# Side-chain recognition between a minibinder and ribosomal protein uL13

The target was the archaeal large ribosomal subunit protein uL13.

Target sequence: MVTVIDGRNLIHGRLASVVAERIMDGEEIVVLNAEAIVITGVKEQVFADFKAKVDRGDTTKRKGPFYPRRADLLFKRCVRGMIPWTTTSGRDAYRRLHVFVGTPKQFQDCEKERPEEACRKITGKYTTLGAVSKFLGSNVR

Starting binder: GYKVRRLYRLLEEAKRRVTKRNLRRVSEQLLDIEDDNEDEDDEEVRRVIREGTEEYVQLVIEYQNQ

Backbone model:
């Protein structure tokens, strides 16, 4: 079935891990509100970690790696890193994942899941994938 | 562009005949267009991907109900 997940206030790494497992198992997954996905940690350190990835350029030099700045693409890249995406099964899994900033009208009234593994009370410092996206220079949305 | 026109053709084919192969072709085309538009410069292409993905998801639901 198609699973629709509301990403708001879900923990980034935990959610990406759950999504990676489920798309590899054959689920079609829609993730909404990617900009509101939470990243635990000191904001400035989280920003620096993402900036370093953007600055390094760690793929082939003929096509310098464009690191995405949009929150939805950032989440997709995180999930991609958790699957064997260069294989047929991994690419099939990756095609089953659909991520949005905000909530398209077609999904506003549908039932939404919030995976328990990614639902944790946030007691320390945190930021959001949206704040990271803005820091990296995305003005889209 | 021609990739957006191809997406529309693949979507029409999948609507006519909802099969696993046709759905795969649509999803591959959506991903290809998304990879080309990672620079976030083209609002119209973003809208096409968003709307095309919504249509694709509806077809997946239809396929799973067969």
């Amino acid at each position: 079935m198609v699973t629709v997940i509301d990403g708001r206030n879900l923990i980034h790494g935990r959610l990406a891990s759950v999504v990676a497992e489920r798309i590899m198992d054959g689920e079609e997954i829609v993730v909404l509100n990617a900009e509101a996905i939470v990243i635990t940690g000191v904001k400035e350190q989280v920003f620096a970690d993402f900036k370093a990835k953007v600055d390094r350029g760690d793929t082939t030099k003929r096509k310098g790696p464009f690191y995405p700045r949009r929150a939805d693409l950032l989440f997709k890249r995180c999930v991609r890193g958790m699957i064997p995406w260069t294989t047929t099964s991994g690419r099939d899994a990756y095609r089953r994942l659909h991520v949005f900033v905000g909530t398209p009208k077609q999904f506003q009234d549908c039932e939404k899941e919030r995976p328990e593994e990614a639902c944790r009370k946030i007691t320390g410092k945190y930021t959001t994938l949206g704040a990271v996206s803005k820091f990296l220079g995305s003005n889209v949305r | 562009g021609y990739k957006v026109r191809r997406l529309y053709r693949l979507l029409e084919e999948a609507k006519r005949r909802v099969t696993k192969r046709n759905l795969r072709r649509v999803s591959e085309q959506l991903l290809d267009i998304e990879d080309d538009n990672e620079d976030e410069d083209d609002e119209e292409v973003r809208r096409v991907i968003r709307e095309g993905t919504e249509e694709y998801v509806q077809l997946v639901i239809e396929y799973q109900n067969q």

Every structure and outcome here was predicted by computation, and none was measured in an assay.

## 1. Candidate p.Ile61Arg

Binder Ile61, in helix 3, rested against target Val2. In this binder, p.Ile61Arg was predicted to leave binding essentially unaltered, and the starting design remained the current lead. Arginine kept the contact and also reached target Phe107, suggesting that its aliphatic stem could stand in for isoleucine.

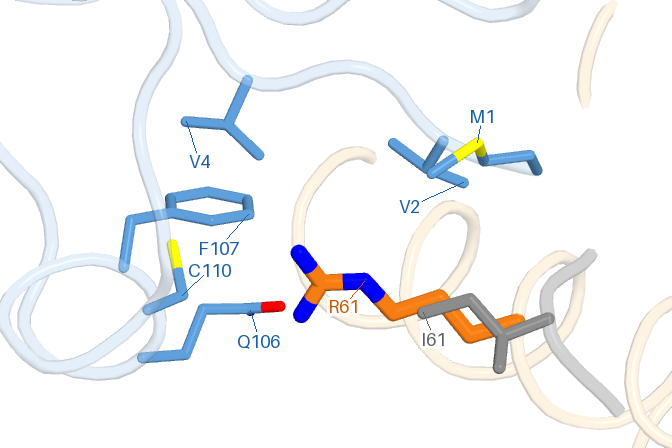
The p.Ile61Arg site, with the old side chain gray, the new one orange, and target residues including Val2 and Phe107 blue. Each close-up shows one of several predicted models, with close polar atoms joined by dashes; a bond that most other predictions lack is treated as absent in the text.

## 2. Candidate p.Val60Ile

Binder Val60, in helix 3, also touched target Val2. Swapping in p.Val60Ile gave an about equally good predicted binder and was not retained. Isoleucine additionally met target Glu28, and binder Gln58 met target Gln106, without evident benefit.

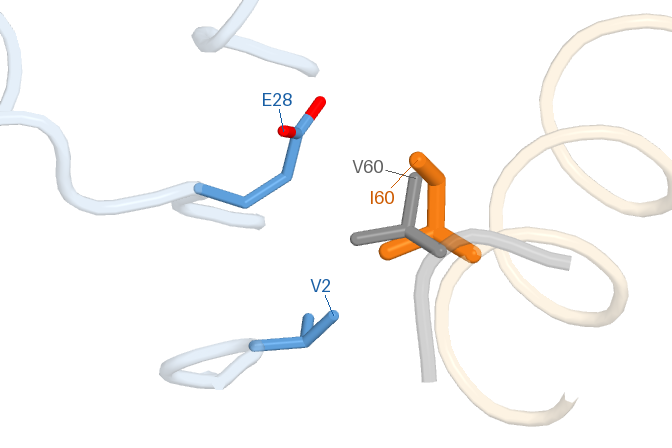
The p.Val60Ile site with target Val2 and Glu28.

## 3. Candidate p.Val57Ile

Binder Val57, in helix 3, lay against target Val2 and Phe107. With p.Val57Ile made, the binder was predicted to bind better and became the current lead. Isoleucine kept Phe107 and exchanged Val2 for the target strand residues Val30 and His98, while binder Gln58 reached target Gln106. The extra carbon probably filled this largely nonpolar site more completely.

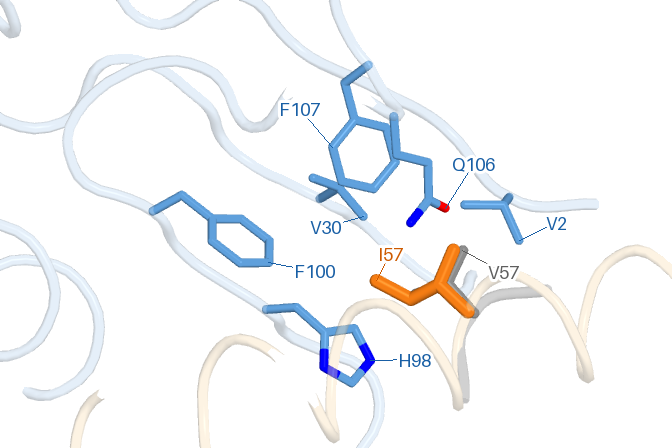
The p.Val57Ile site with target Val2, Val30, His98 and Phe107.

## 4. Candidate p.Ile57Glu

Binder Ile57 sat among target Val30, His98 and Phe107. In the p.Ile57Glu variant, the predicted interaction was greatly weakened, so isoleucine stayed. The variant could not be placed reliably on the target, leaving its contacts unknown. The cost of burying a carboxylate in nonpolar surroundings was a plausible cause.

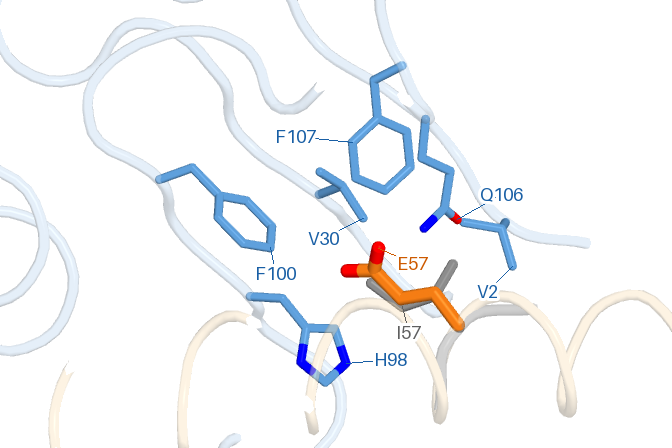
The p.Ile57Glu variant laid onto the current lead's pose, with target Val30, His98 and Phe107.

## 5. Candidate p.Arg24Pro with p.Asp41Glu

Binder Arg24, in helix 2, touched the like-charged target Arg95, and binder loop residue Asp41 formed a salt bridge with target Arg70. Together, p.Arg24Pro and p.Asp41Glu were expected to leave the binder binding less tightly, and both were set aside.

Proline only grazed Arg95, and glutamate touched Arg70 without the bridge. Binder Glu28, Leu31 and Asp35 gained contacts with target Arg91. Either helix distortion by proline or the lost ion pair could have been responsible.

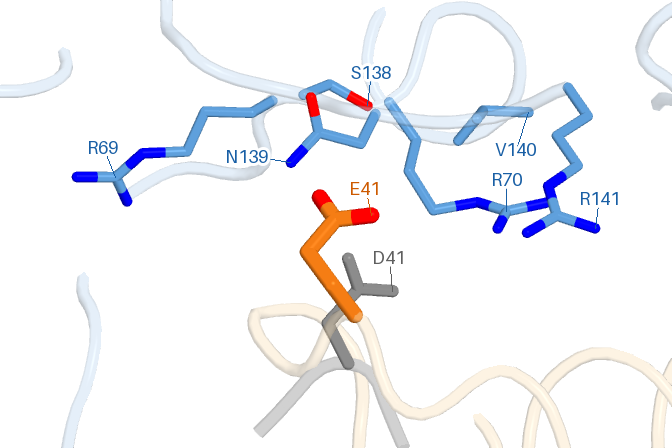
The p.Asp41Glu site with target Arg69, Arg70 and Val140.

## 6. Candidate p.Gln64Gly

Binder Gln64, late in helix 3, touched target Met1 and hydrogen-bonded to the backbone of Met1 and Val2. The binder was modified through p.Gln64Gly, and its predicted affinity held roughly steady, leaving the current lead unchanged. Glycine made no lasting target contact. The lost bonds, at the target's chain end, may have offered little advantage over bonds to water.

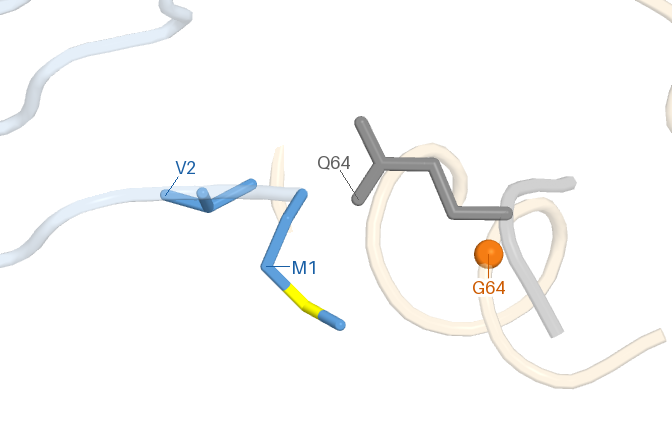
The p.Gln64Gly site with target Met1 and Val2.

## 7. Candidate p.Glu28Gln with p.Glu34Leu

In helix 2, binder Glu28 touched target Arg95, while binder Glu34 touched target Leu73 and formed a salt bridge with Lys76. Combining p.Glu28Gln and p.Glu34Leu did not appreciably alter predicted binding, and neither was kept.

Glutamine stayed against Arg95, leucine lay against Leu73 and Lys76, and several helix 3 contacts shifted. Nonpolar contact may have compensated for the lost bridge, although opposing effects of the two mutations could not be excluded.

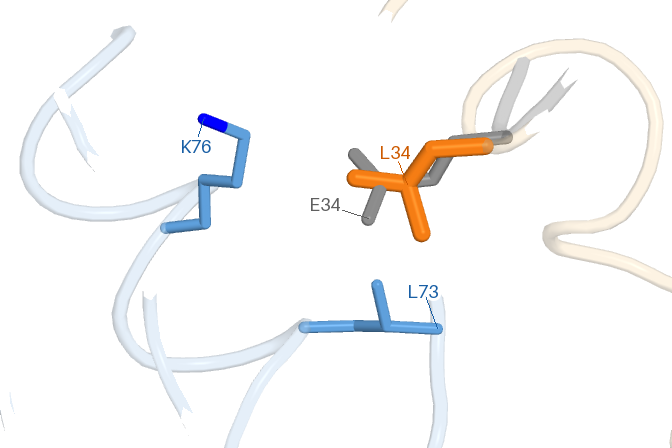
The p.Glu34Leu site with target Leu73 and Lys76.

## 8. Candidate p.Arg50Gly with p.Glu54Asn

In helix 3, binder Arg50 lay on target Phe100 and hydrogen-bonded to the Val101 backbone. Binder Glu54 touched target Phe100 and Pro104, and its backbone bonded to Gln106. Swapping in p.Arg50Gly and p.Glu54Asn gave a weaker predicted binder, which was dropped.

Glycine merely brushed target Phe100, Gln106 and Phe107, and asparagine touched only Gln106. Uncovering Phe100, losing the Val101 bond or loosening the helix could each have contributed.

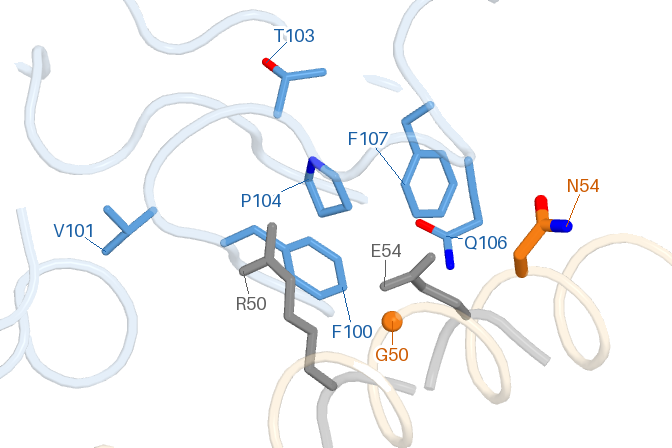
The p.Arg50Gly and p.Glu54Asn sites with target Phe100, Val101, Pro104 and Gln106.

## 9. Candidate p.Asp39Arg

Binder Asp39, in the loop between helices 2 and 3, touched target Phe66. Once p.Asp39Arg was made, the binder was predicted to bind better and became the current lead. Arginine kept that contact and added a hydrogen bond to the backbone of target Gly64. Its length and its ability to donate hydrogen bonds probably suited this target loop.

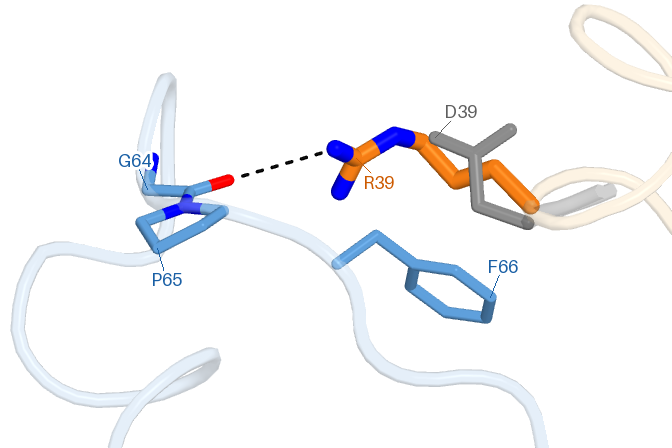
The p.Asp39Arg site with target Gly64, Pro65 and Phe66.

## 10. Candidate p.Ser27Tyr

Binder Ser27, in helix 2, touched and hydrogen-bonded to target Arg95. In the p.Ser27Tyr variant, the modelled interaction was weakened, so serine stayed.

Tyrosine still touched Arg95 and bonded to the backbone of target Tyr94. However, binder Leu31 lost target Tyr94, binder Thr53 lost target His98, and binder Glu34 moved its salt bridge from target Lys76 to Arg70. The bulky ring seemed to have unsettled the wider fit.

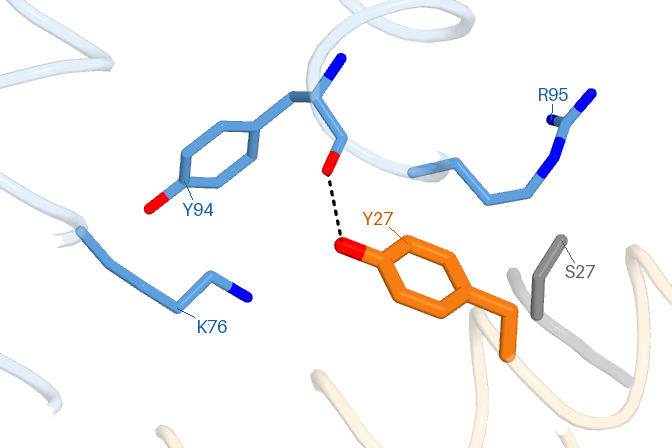
The p.Ser27Tyr site with target Lys76, Tyr94 and Arg95.

## 11. Candidate p.Glu38Asn

Binder Glu38, at the end of helix 2, touched target Phe66 and formed a salt bridge with Arg77. By prediction, p.Glu38Asn left the binder binding less tightly, and it was not retained. Asparagine kept Phe66 but not the bridge, and binder Tyr56 no longer rested against target Glu28. The shorter, neutral side chain was probably a poorer partner for Arg77.

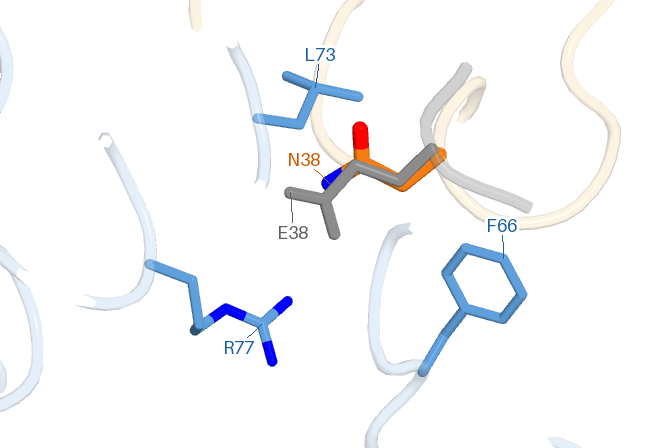
The p.Glu38Asn site with target Phe66, Leu73 and Arg77.

## 12. Candidate p.Arg39Phe

Binder Arg39 touched target Phe66 and bonded to the Gly64 backbone. When the binder was modified through p.Arg39Phe, its computed affinity fell, so arginine stayed. Phenylalanine spread over target Pro65, Phe66 and Tyr67, but the hydrogen bond disappeared and binder Glu38 lost Phe66. Broader nonpolar contact apparently could not replace what arginine supplied.

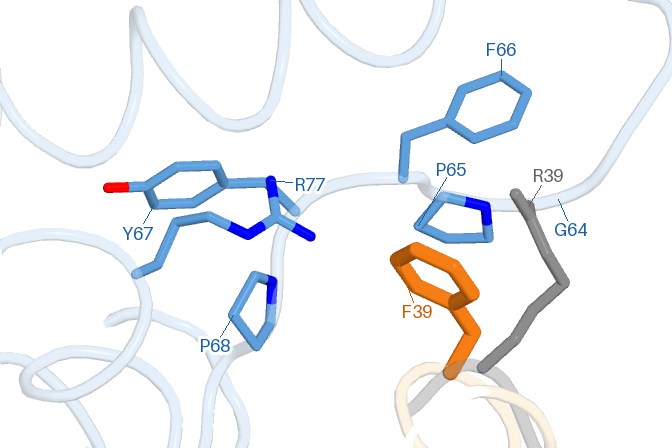
The p.Arg39Phe site with target Gly64, Pro65, Phe66 and Tyr67.

## 13. Candidate p.Arg39Asp with p.Arg50Ser

Binder Arg39 engaged target Gly64 and Phe66, while binder Arg50 engaged target Phe100 and Val101. In this binder, p.Arg39Asp with p.Arg50Ser reduced predicted binding, and both arginines were kept.

Aspartate had no stable target contact, and serine scarcely reached Phe100. Binder Glu40 gained target Pro68 and Arg69, but binder Glu38 and Asp41 lost their salt bridges. Reversing the mutation of candidate 9 probably contributed, leaving the share of position 50 unresolved.

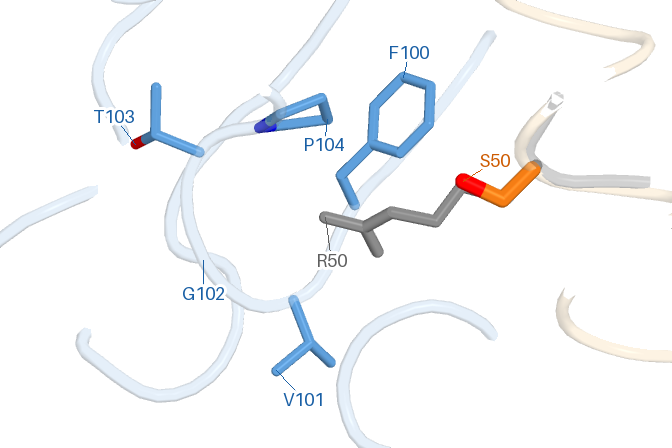
The p.Arg50Ser site with target Phe100, Val101 and Pro104.

## 14. Candidate p.Glu28Ile with p.Glu54Ile

Binder Glu28 touched target Arg95, and binder Glu54 met target Phe100, Pro104 and, through a backbone hydrogen bond, Gln106. Swapping in p.Glu28Ile and p.Glu54Ile gave a stronger predicted binder, which became the current lead.

Ile28 stayed against Arg95, and Ile54 nestled against Phe100, Pro104 and Gln106. Some contacts lapsed, including the hydrogen bond from binder Ser27 to target Arg95. Isoleucine plausibly suited the aromatic and proline rings better than a carboxylate had, but neither mutation was tested alone.

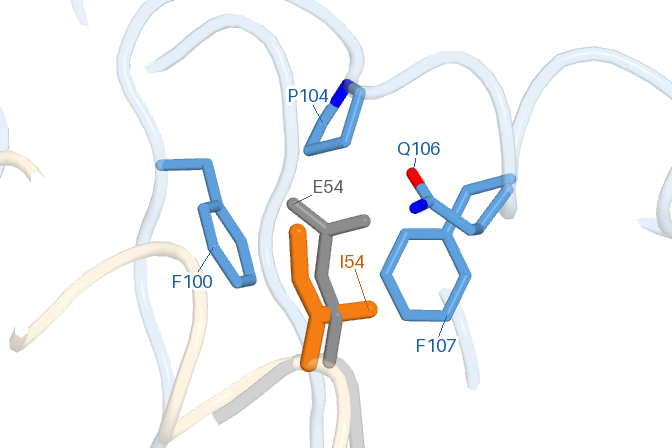
The p.Glu54Ile site with target Phe100, Pro104, Gln106 and Phe107.

## 15. Candidate p.Ile57Ala

Binder Ile57 now touched target Val30, His98, Phe100 and Phe107. With p.Ile57Ala made, the binder was predicted to bind far worse, and the mutation was rejected. Alanine reached only Phe107, probably leaving the site underfilled. This agreed with the earlier advantage of isoleucine over the smaller valine.

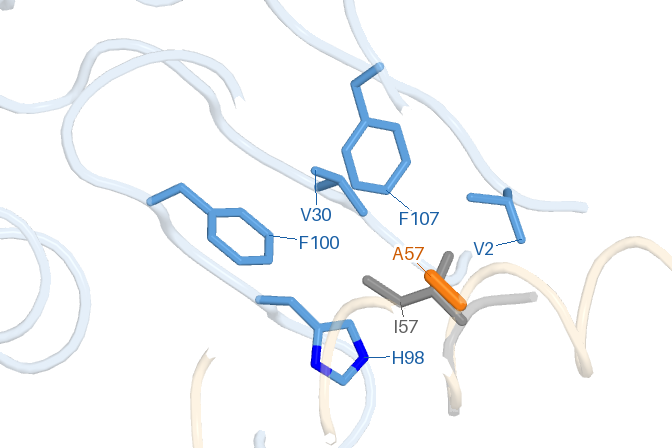
The p.Ile57Ala site with target Val30, His98, Phe100 and Phe107.

## 16. Candidate p.Ser27Asp with p.Arg39Phe

In the current lead, binder Ser27 touched target Arg95, and binder Arg39 touched target Phe66 without the earlier Gly64 bond. In the variant carrying p.Ser27Asp and p.Arg39Phe, the predicted interaction was greatly weakened, and neither was kept.

Aspartate formed a salt bridge with Arg95, but phenylalanine found no steady partner. Binder Glu40 gained target Arg69 and Arg70, binder Asp41 lost its bridge, and binder Tyr56 and Val60 lost contacts with target Glu28. Phenylalanine had been unfavorable alone in an earlier lead, and the larger loss here hinted that aspartate added a cost despite its ion pair.

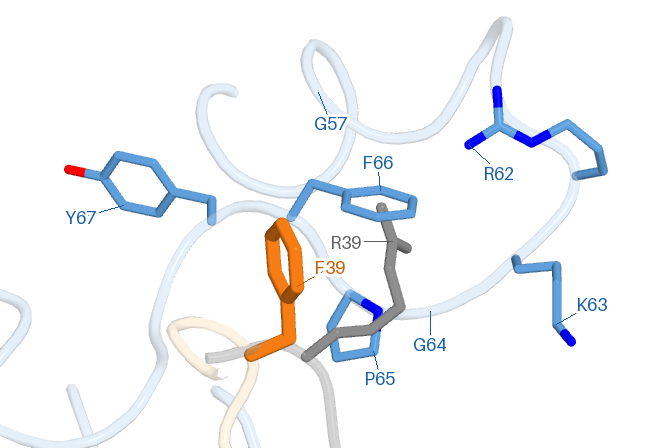
The p.Arg39Phe site with target Gly64, Pro65, Phe66 and Tyr67.

## 17. Candidate p.Arg24Glu

Binder Arg24 formed a salt bridge with target Asp92 and lay near the like-charged target Arg95. The mutation p.Arg24Glu was expected to leave the binder binding about as tightly, and the current lead stood. Glutamate paired with Arg95 while lying near Asp92, and binder Ser27 regained its bond to Arg95. One attraction and one repulsion had apparently traded places.

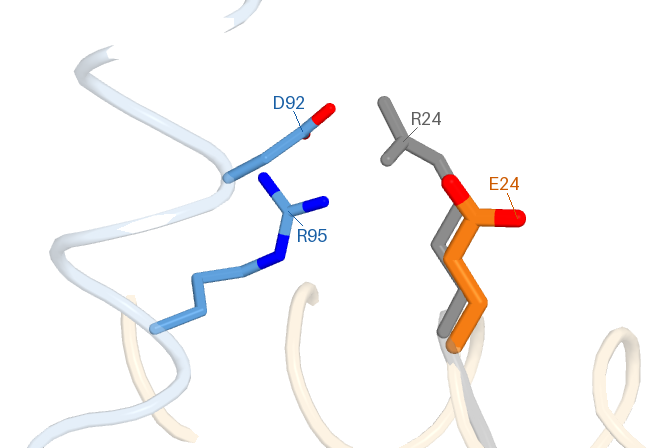
The p.Arg24Glu site with target Asp92 and Arg95.

## 18. Candidate p.Arg39Glu with p.Arg50Glu

Binder Arg39 rested on target Phe66, while binder Arg50 rested on target Phe100 and bonded to the Val101 backbone. The binder was modified through p.Arg39Glu and p.Arg50Glu, and its predicted affinity fell, so neither was adopted.

Both glutamates kept their aromatic neighbors, but the Val101 bond vanished. The missing donor or the added negative charge could have been responsible, and the two positions were not separated.

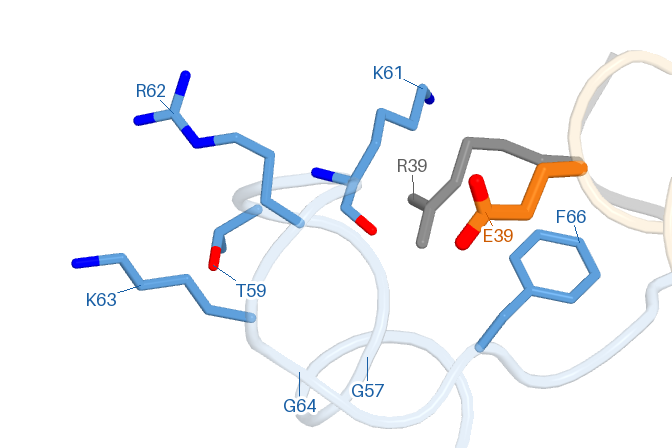
The p.Arg39Glu site with target Lys61, Arg62, Lys63 and Phe66.

## The resulting design and the target's preferences

Candidate 14 was the best overall, carrying p.Glu28Ile, p.Asp39Arg, p.Glu54Ile and p.Val57Ile. Its interface was modelled with confidence, and its predicted binding was far better than that of the starting design.

Final binder: GYKVRRLYRLLEEAKRRVTKRNLRRVSIQLLDIEDDNEREDDEEVRRVIREGTIEYIQLVIEYQNQ

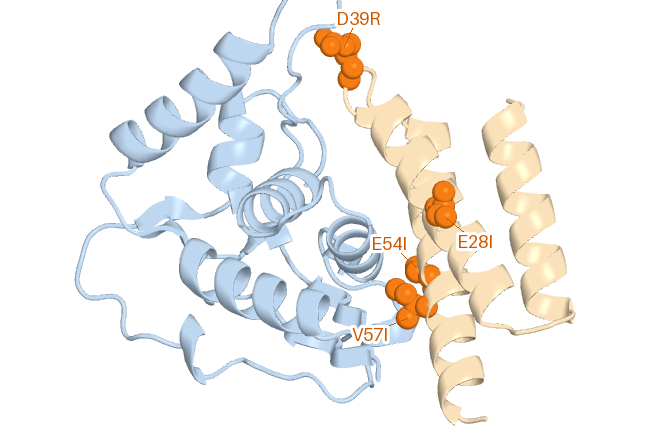
The whole final complex, with the target pale blue, the binder pale orange, and side chains that differ from the start as orange spheres.

The predictions most clearly favored isoleucine at binder position 57, filling the site formed by target Val30, His98, Phe100 and Phe107. Valine was poorer, and alanine and glutamate were far poorer. Near target Phe66, they favored binder Arg39 over aspartate or phenylalanine, along with a glutamate at binder position 38 to pair with target Arg77. Beside target Arg95, they preferred the small binder Ser27.

Paired mutations gave less direct support to isoleucines at binder positions 28 and 54, and to binder Arg50, which could both cover target Phe100 and bond to the Val101 backbone. Binder positions 60, 61 and 64 tolerated the substitutions tried, as position 24 tolerated charge reversal.

The predictions argued against shrinking or charging binder position 57, placing a bulky ring at 27, removing the acid at 38, and giving up the arginine at 39 or, less certainly, at 50. Proline at 24 with glutamate at 41 was also disfavored. A newly gained contact was no assurance of better predicted binding, particularly when established contacts were lost alongside it.